# Reading the interface between a minibinder and a HAD-IA family hydrolase

The target was a bacterial HAD-IA family hydrolase.

Target sequence: MRQNAATTFALDYDDMNERHHLTFDTYEEGKISLDEYLNRVVFHQERPFSREEFKAFMFAQSQPYPPMIDLIRQLKDRYQLKIAAVSNEGRELTVYRIEEFELGQFIDFFISSCFVHYRKPDPDIYRIALDIAQVRPEQVAYIEDRSMFVEVASGLGLHGVYHTGIESTRLMLAELGLSLA

Starting binder sequence: QKWVIFFSLFDGYFYKLIKAVFKIYYSEGGDDDEDLLKFLSDDDDDDDFFSKEELKEMIKAAREFLKKFSGFKN

Predicted structure:
């Protein structure tokens, strides 16, 4: 017997939300696969689409951020910088994005939560990034759009650059001596 | 003494996209974009950082996905 759409959505949404919160940390830490995450969160019930159709849709929505890529590539070339990506994301999407957007052409280190098993804002992800890059915290300009993540990294001595837009980020980097003009 | 740049790839959209798909599916296409934007914006998850334009693109994509799937059965 089918419930009305509003009641059915509310029950289904609450269940998915709970399953998501119980599983998401483990997924982003690379301890379970995307298939397992989707099985627990979405496909524990019958759905009008298959898991493979849904995965293809989800991957297709991934977009690079060309203005940021352009900024980072220009800074890398001008100042001969090393570049590390520091991200929370599951393994399958991480691997897809690195390949699809050719991120390895300019990114030297991928400190993704699924590879290192620590998520932002755990200080250990930043300590791992510093160790891999072999730099002191005060040598790092950290571009991040989550203010709490900037705060935690800054507390470790990194120079936080709170990203709200490309122009403001460019100006803050210039204040650190990383100008393009 | 050289700088190193760490930067975020600005990901984390998966669950927001799941929410959009399910909201549209259960409304049977009846919700307008303002209703969906409000629903996605008012969520307590860590996705407060998506712009209105990003959410609109997610809504558009979710509608196209469900429309394509609705034609799945002949």
């Amino acid at each position: 017997m089918r419930q009305n759409a509003a009641t059915t959505f509310a029950l289904d949404y609450d269940d998915m939300n709970e399953r998501h919160h119980l599983t998401f940390d483990t997924y982003e830490e690379g301890k379970i696969s995307l298939d397992e995450y989707l099985n627990r969160v979405v496909f524990h019930q019958e759905r009008p689409f298959s898991r493979e159709e849904f995965k293809a849709f989800m991957f297709a929505q991934s977009q690079p951020y060309p203005p940021m890529i352009d900024l980072i590539r220009q800074l890398k070339d001008r100042y001969q910088l090393k570049i590390a990506a520091v991200s929370n994301e599951g393994r399958e999407l991480t691997v897809y994005r690195i390949e699809e957007f050719e991120l390895g052409q300019f990114i030297d280190f991928f400190i993704s939560s699924c590879f290192v098993h620590y998520r932002k804002p755990d200080p250990d992800i930043y300590r791992i990034a510093l160790d891999i890059a072999q730099v002191r915290p005060e040598q790092v300009a950290y571009i991040e759009d989550r203010s709490m993540f900037v705060e935690v990294a800054s507390g470790l001595g990194l120079h936080g650059v709170y990203h709200t837009g490309i122009e403001s980020t460019r100006l803050m980097l210039a204040e650190l001596g990383l100008s393009l003009a | 003494q050289k700088w190193v740049i760490f930067f975020s790839l600005f990901d984390g959209y998966f669950y927001k996209l799941i929410k959009a798909v399910f909201k549209i599916y259960y409304s049977e296409g009846g919700d307008d974009d303002e209703d969906l934007l409000k629903f996605l914006s008012d969520d307590d998850d860590d996705d407060d950082f998506f712009s209105k334009e990003e959410l609109k693109e997610m809504i558009k994509a979710a509608r196209e996905f469900l429309k394509k799937f609705s034609g799945f059965k002949n």

All structures and outcomes described here were predicted by computation rather than measured.

## 1. F7I, S8T and D44E

Binder Phe7 lay on a strand paired with the target's sheet, among hydrophobic target residues including Met68, Ile72 and Phe106. Ser8 hydrogen-bonded to target Lys120, while Asp44 had no lasting partner. Together, F7I, S8T and D44E boosted predicted binding, and this mutant became the running best.

Ile7 touched fewer residues but kept the backbone pairing, Thr8 kept the Lys120 bond, and Glu44 stayed free. Beta-branched side chains favor extended backbones, which may have helped.

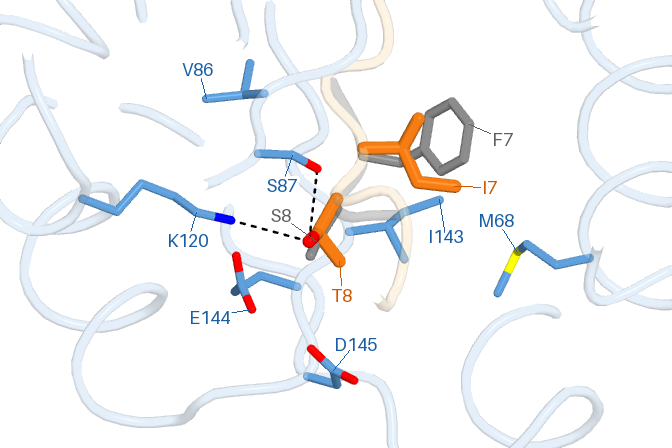
F7I and S8T near target Met68, Lys120 and Ile143, with old side chains gray, new ones orange and target residues blue. These views use one predicted model apiece and draw its polar contacts as dashes; some don't hold up in repeat predictions, and the text doesn't count them.

## 2. W3F, L9S and F65Y

Binder Trp3 rested against target Ala141, His159 and Leu176, Leu9 against target Ala85 and Leu103, and Phe65 against target Phe49, Glu53, Phe54 and Phe57. The predicted effect was a decrease in binding.

Phe3 lost Ala141 and Tyr65 lost Glu53. Ser9 retained only a backbone bond to target Arg97, so a vacated hydrophobic pocket was a plausible cost.

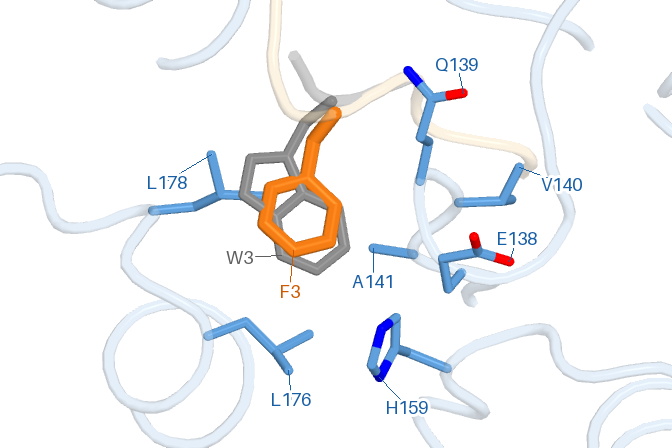
W3F beside target Ala141, His159 and Leu176.

## 3. T8S, I18A and Y26F

Binder Thr8 bonded to target Lys120. In the first helix, Ile18 met target Met16, Val42, Phe54 and Met58, and Tyr26 hydrogen-bonded to target Asp12. Per the model, these changes probably impaired recognition.

Ser8 added a bond to target Glu144, but Ala18 only grazed its neighbors, and Phe26 lacked the hydroxyl for Asp12. The helix losses likely outweighed the gain.

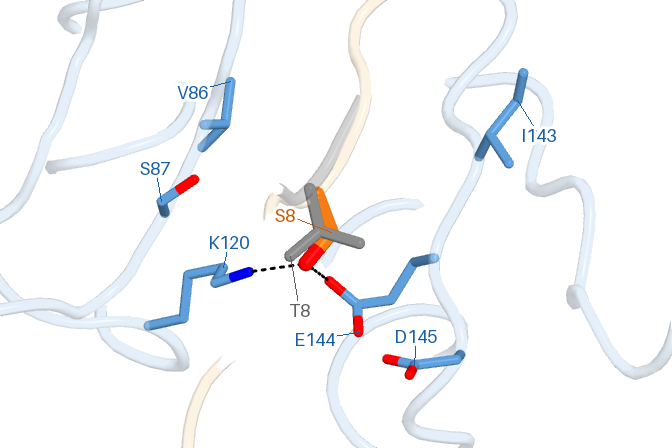
T8S beside target Lys120 and Glu144.

## 4. A61V, F65L and F69Y

In the binder's third helix, Ala61 touched target Phe57, Phe65 covered target Phe49, Phe54 and Phe57, and Phe69 met target Pro48, Phe49 and Glu53. The modelled interface became much less stable.

Val61 gained target Gln61, but both Leu65 and Tyr69 lost target Phe49, suggesting that this aromatic cluster depended on a close fit.

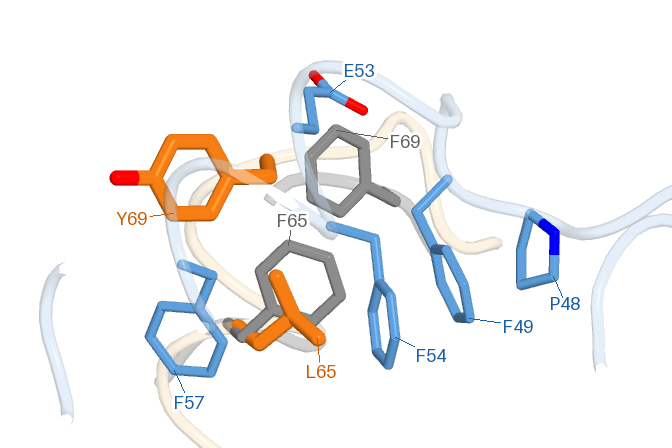
F65L and F69Y around target Phe49, Phe54 and Phe57.

## 5. F22Q, K23Y and Y25N

Along the binder's first helix, Phe22 contacted target Met16, Val42 and Arg47, Lys23 target Phe9, and Tyr25 target Pro48. The mutant was predicted to be a severely compromised binder.

Tyr23 and Asn25 kept their partners, whereas Gln22 held only Met16. Replacing two rings with polar amides probably left nonpolar surface poorly covered.

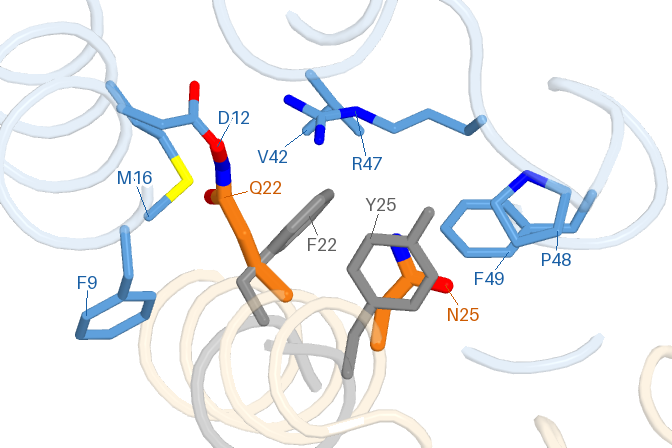
F22Q and Y25N near target Met16, Val42, Arg47 and Pro48.

## 6. F65E, L66M and F69A

Binder Phe65, Leu66 and Phe69 all touched target Phe49, and both rings also reached target Glu53. These changes sharply reduced predicted binding.

Met66 and Ala69 still met Phe49, but Glu65 lay against only Phe57 and brought a negative charge near Glu53. Repulsion and lost aromatic surface likely both contributed.

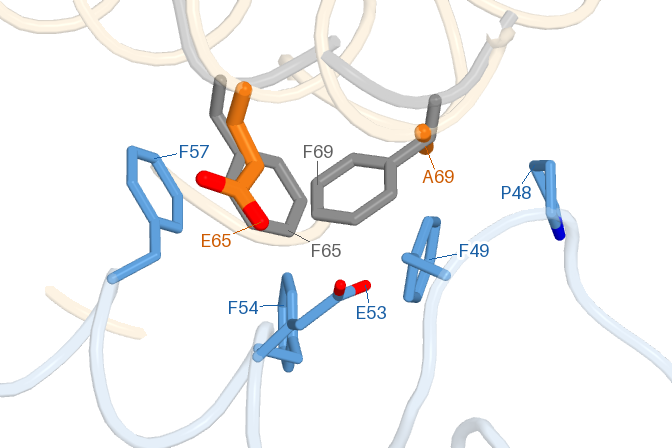
F65E and F69A near target Phe49, Glu53 and Phe57.

## 7. F6R, I18V and A62G

Binder Phe6 filled a hydrophobic pocket including target Ala84, Val86, Leu130 and Tyr142. Ile18 met target Met16, Val42, Phe54 and Met58, and Ala62 brushed target Phe57. The computed result was a large decrease in binding.

Arg6 formed a salt bridge with target Glu144, but sat near target Lys120 and lost most pocket contacts and its backbone pairing. Val18 lost Val42 and Met58, while Gly62 still brushed Phe57. The pocket probably could not accommodate a charge.

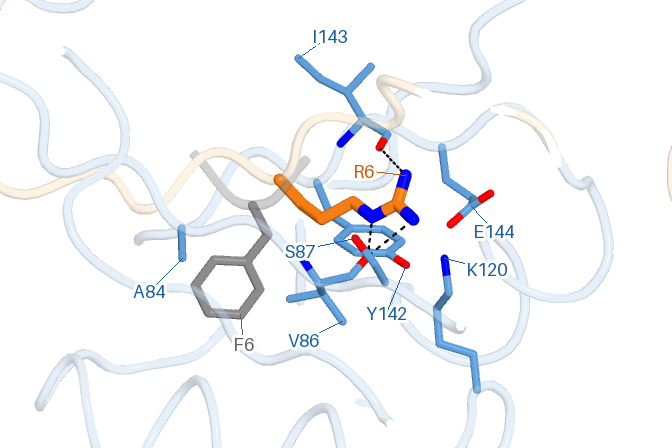
F6R near target Val86, Lys120, Tyr142 and Glu144.

## 8. K19I, V21A and Y26R

Binder Lys19 touched target Tyr13, Val21 sat among target Phe49, Phe54 and Phe57, and Tyr26 bonded to target Asp12. Per the model, recognition was probably badly impaired.

Ile19 kept Tyr13, but Ala21 no longer reached the target. Arg26 made a salt bridge with Asp12 while approaching target Arg47, so repulsion may have offset that attraction.

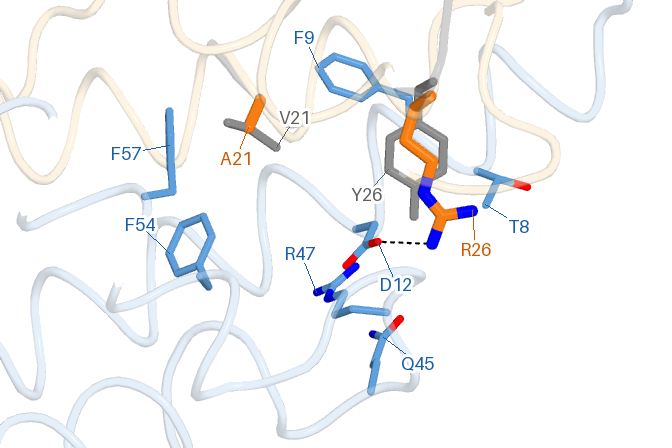
Y26R and V21A with target Asp12, Arg47, Phe54 and Phe57.

## 9. I5L, I7N and Y26Q

Binder Ile5 and Ile7 shared one face of the strand, both touching target Ile72, while Tyr26 bonded to target Asp12. The predicted interface was less stable afterwards.

Leu5 took over pocket contacts and backbone partners that had belonged to binder Phe6, and Asn7 bonded to target Glu144. The strand had apparently slipped by one residue. Gln26 kept only target Phe9.

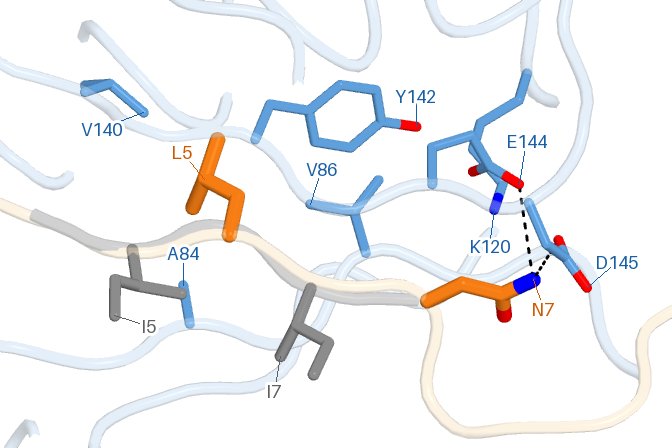
I5L and I7N near target Val86, Tyr142 and Glu144.

## 10. L9K, K19L and F49L

Binder Leu9 nestled against target Ala85 and Leu103, Lys19 touched target Tyr13, and the binder's loop residue Phe49 met target Asp145 and Arg146. The mutant behaved as a weaker binder in the prediction.

Leu19 kept its partner and Leu49 lost Arg146. Lys9 lost both hydrophobic neighbors and sat near positively charged target Arg97, again suggesting that this site suited leucine.

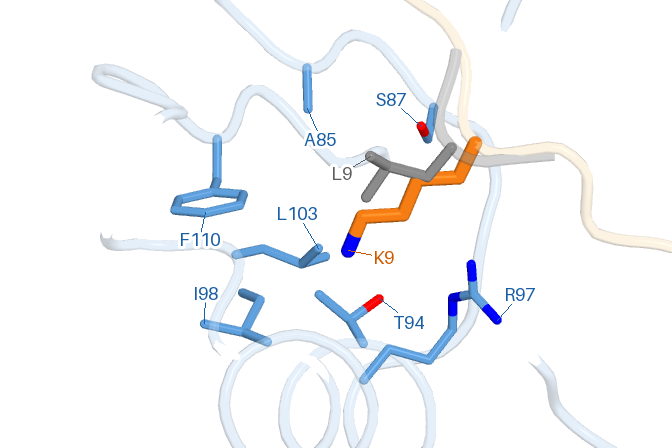
L9K near target Ala85, Arg97 and Leu103.

## 11. F10L, F22R and F69R

Binder Phe10 contacted target Tyr65, Met68, Asp145 and His163. Phe22 met target Met16, Val42 and Arg47, and Phe69 target Pro48, Phe49 and Glu53. These changes greatly reduced predicted binding.

Leu10 merely skimmed target Arg97, Arg22 kept only Met16, and Arg69 traded its packing for a salt bridge with Glu53. An exposed ion pair probably could not repay the loss of three rings.

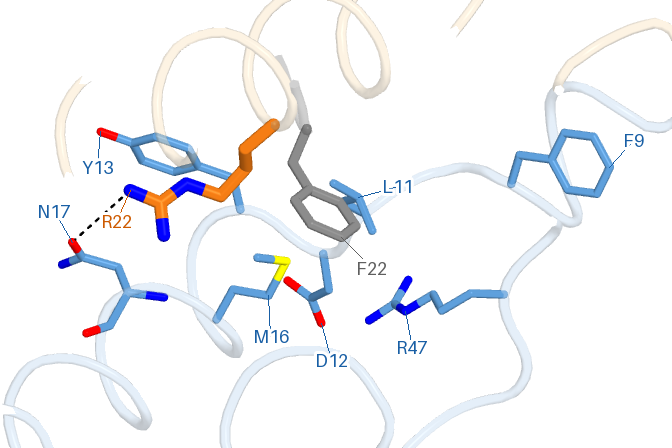
F22R near target Tyr13, Met16 and Arg47.

## 12. V4I, K23P and F49Y

Binder Val4 lay against target Lys82 and Val135, Lys23 against target Phe9, and Phe49 against target Asp145 and Arg146. The computed effect on binding was a decrease.

Ile4 added target Val140, Pro23 kept Phe9, and Tyr49 disengaged. Proline lacks the amide hydrogen that a helix needs, so it may have distorted the first helix.

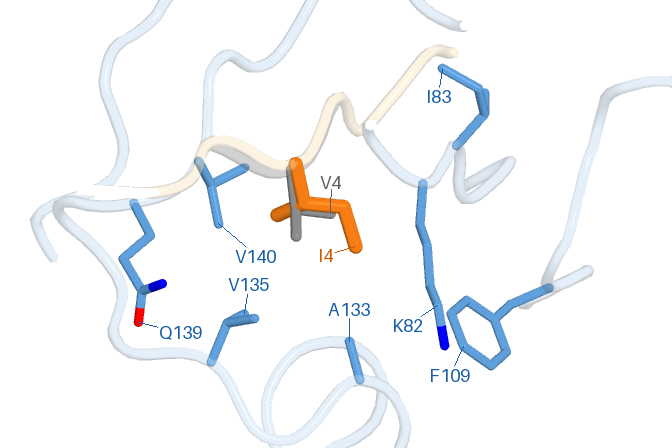
V4I beside target Lys82, Val135 and Val140.

## 13. F6M, I7E and F14Y

Binder Phe6 occupied its pocket, Ile7 touched target Met68, Ile72 and Ile143, and Phe14 met target Leu34, Met58, Phe59 and Leu93. Per the model, recognition probably suffered greatly.

The strand stayed paired, but Met6 reached less of the pocket and Glu7 lost its side-chain packing. Tyr14 exchanged Leu34 and Phe59 for hydrogen bonds to target Ser62 and Arg97. Backbone pairing seemed insufficient without hydrophobic support.

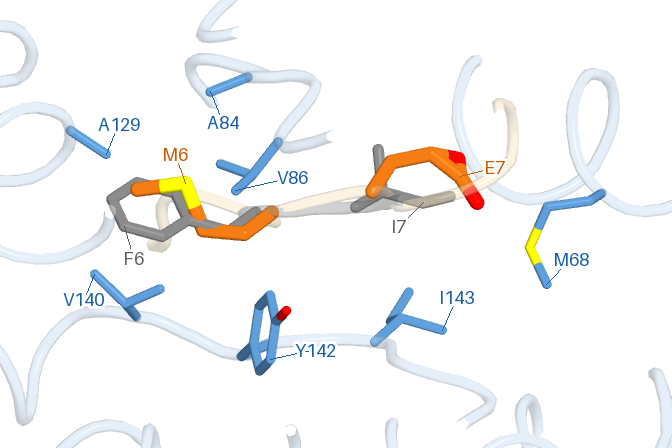
F6M and I7E near target Met68, Val86, Tyr142 and Ile143.

## 14. I18L, F49Y and S70T

Binder Ile18 met target Met16, Val42, Phe54 and Met58, Phe49 touched target Asp145 and Arg146, and Ser70 was free of the target. The modelled interface became more stable, making this mutant the running best.

Leu18 kept only Met16 and Phe54, while Tyr49 and Thr70 lightly touched target Arg146 and Pro48, respectively. Nearby, binder Tyr15 gained a hydrogen bond to target His21, and Phe22 reached target Phe54. The helix may have settled better, though contacts alone did not explain the gain. F49Y had also appeared in the weaker mutant 12, leaving its own effect unresolved.

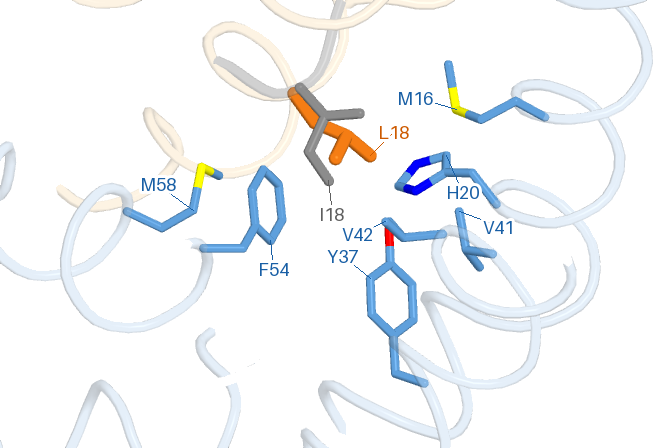
I18L among target Met16, Val42, Phe54 and Met58.

## 15. K19T, F39Y and F69Y

In the new running best, binder Phe39 touched target Tyr13, Lys19 grazed it, and Phe69 met target Pro48, Phe49 and Glu53. The mutant was predicted to be a poorer binder.

Thr19 and Tyr69 kept the same partners, and Tyr39 hydrogen-bonded to Tyr13. These contacts did not explain the decline, although binder Tyr15 and Tyr26 lost bonds to target His21 and Gln45, respectively.

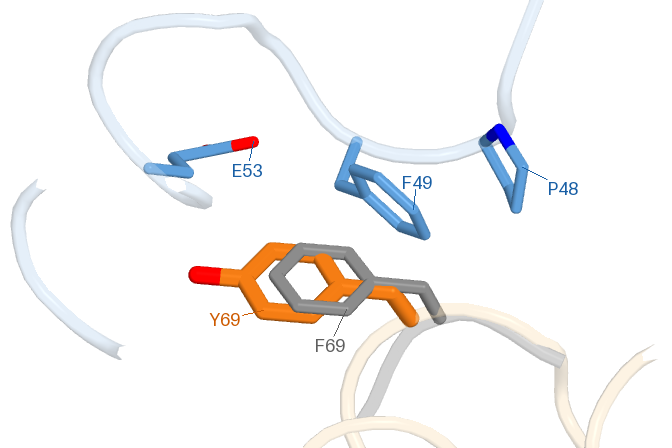
F69Y beside target Pro48, Phe49 and Glu53.

## 16. F6W, Y15V and F69L

Binder Phe6 sat in its pocket, Tyr15 hydrogen-bonded to target Asn17 and His21, and Phe69 covered target Pro48, Phe49 and Glu53. These changes reduced predicted binding.

Trp6 preserved nearly all the pocket contacts. Val15 could form neither hydrogen bond and Leu69 kept only Phe49, making those changes the likelier costs.

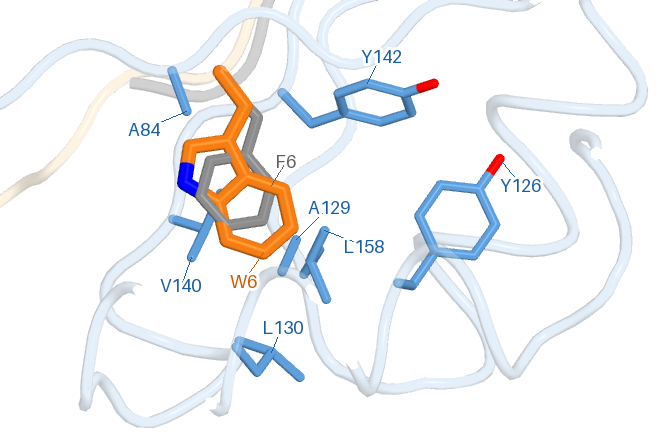
F6W among target Ala84, Leu130, Tyr142 and Leu158.

## 17. L9V, Y26N and F69I

Binder Leu9 contacted target Ala85, Ser87 and Leu103, Tyr26 now bonded to target Gln45 and Arg47, and Phe69 met target Pro48, Phe49 and Glu53. The predicted result was a large decrease in binding.

Val9 retained only a backbone bond to Ser87, Asn26 only target Phe9, and Ile69 lost Glu53. These smaller side chains probably lacked the necessary reach.

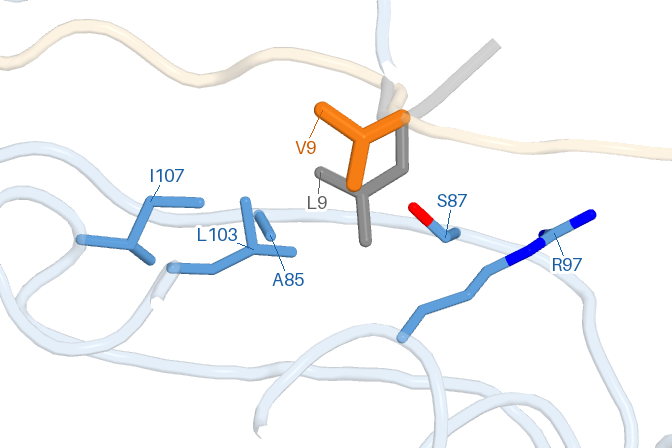
L9V near target Ala85, Ser87 and Leu103.

## What the predictions favor for this target

The best design overall was mutant 14, carrying F7I, S8T, D44E, I18L, F49Y and S70T, with a confidently predicted interface.

Final binder sequence: QKWVIFITLFDGYFYKLLKAVFKIYYSEGGDDDEDLLKFLSDDEDDDDYFSKEELKEMIKAAREFLKKFTGFKN

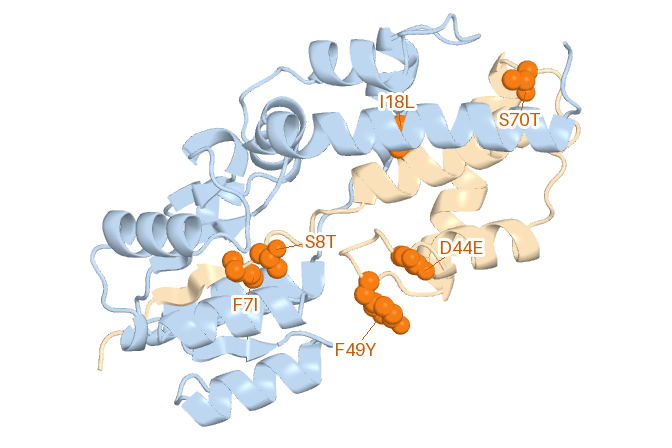
The final complex, with the target pale blue, the binder pale orange and side chains that differ from the start as orange spheres.

Because changes came in groups, each positional preference is an inference. The predictions favor a binder strand paired with the target's sheet, with hydrophobic Val4, Ile5 and Ile7, and Phe6 in the pocket around target Val86 and Tyr142. Beside it, they favor Trp3, a hydroxyl at position 8 for target Lys120, leucine's reach at 9 and a ring at 10.

In the binder's first helix, they favor Phe14, Leu18, Val21 and Phe22 for hydrophobic packing, with Tyr15 and Tyr26 supplying both rings and hydrogen bonds. In the third, they favor Phe65 and Phe69 against the patch around target Phe49.

They argue against shrinking these anchors, putting proline in the first helix, or introducing charges at binder positions 6, 7, 9, 22, 26, 65 and 69, even where a salt bridge could form.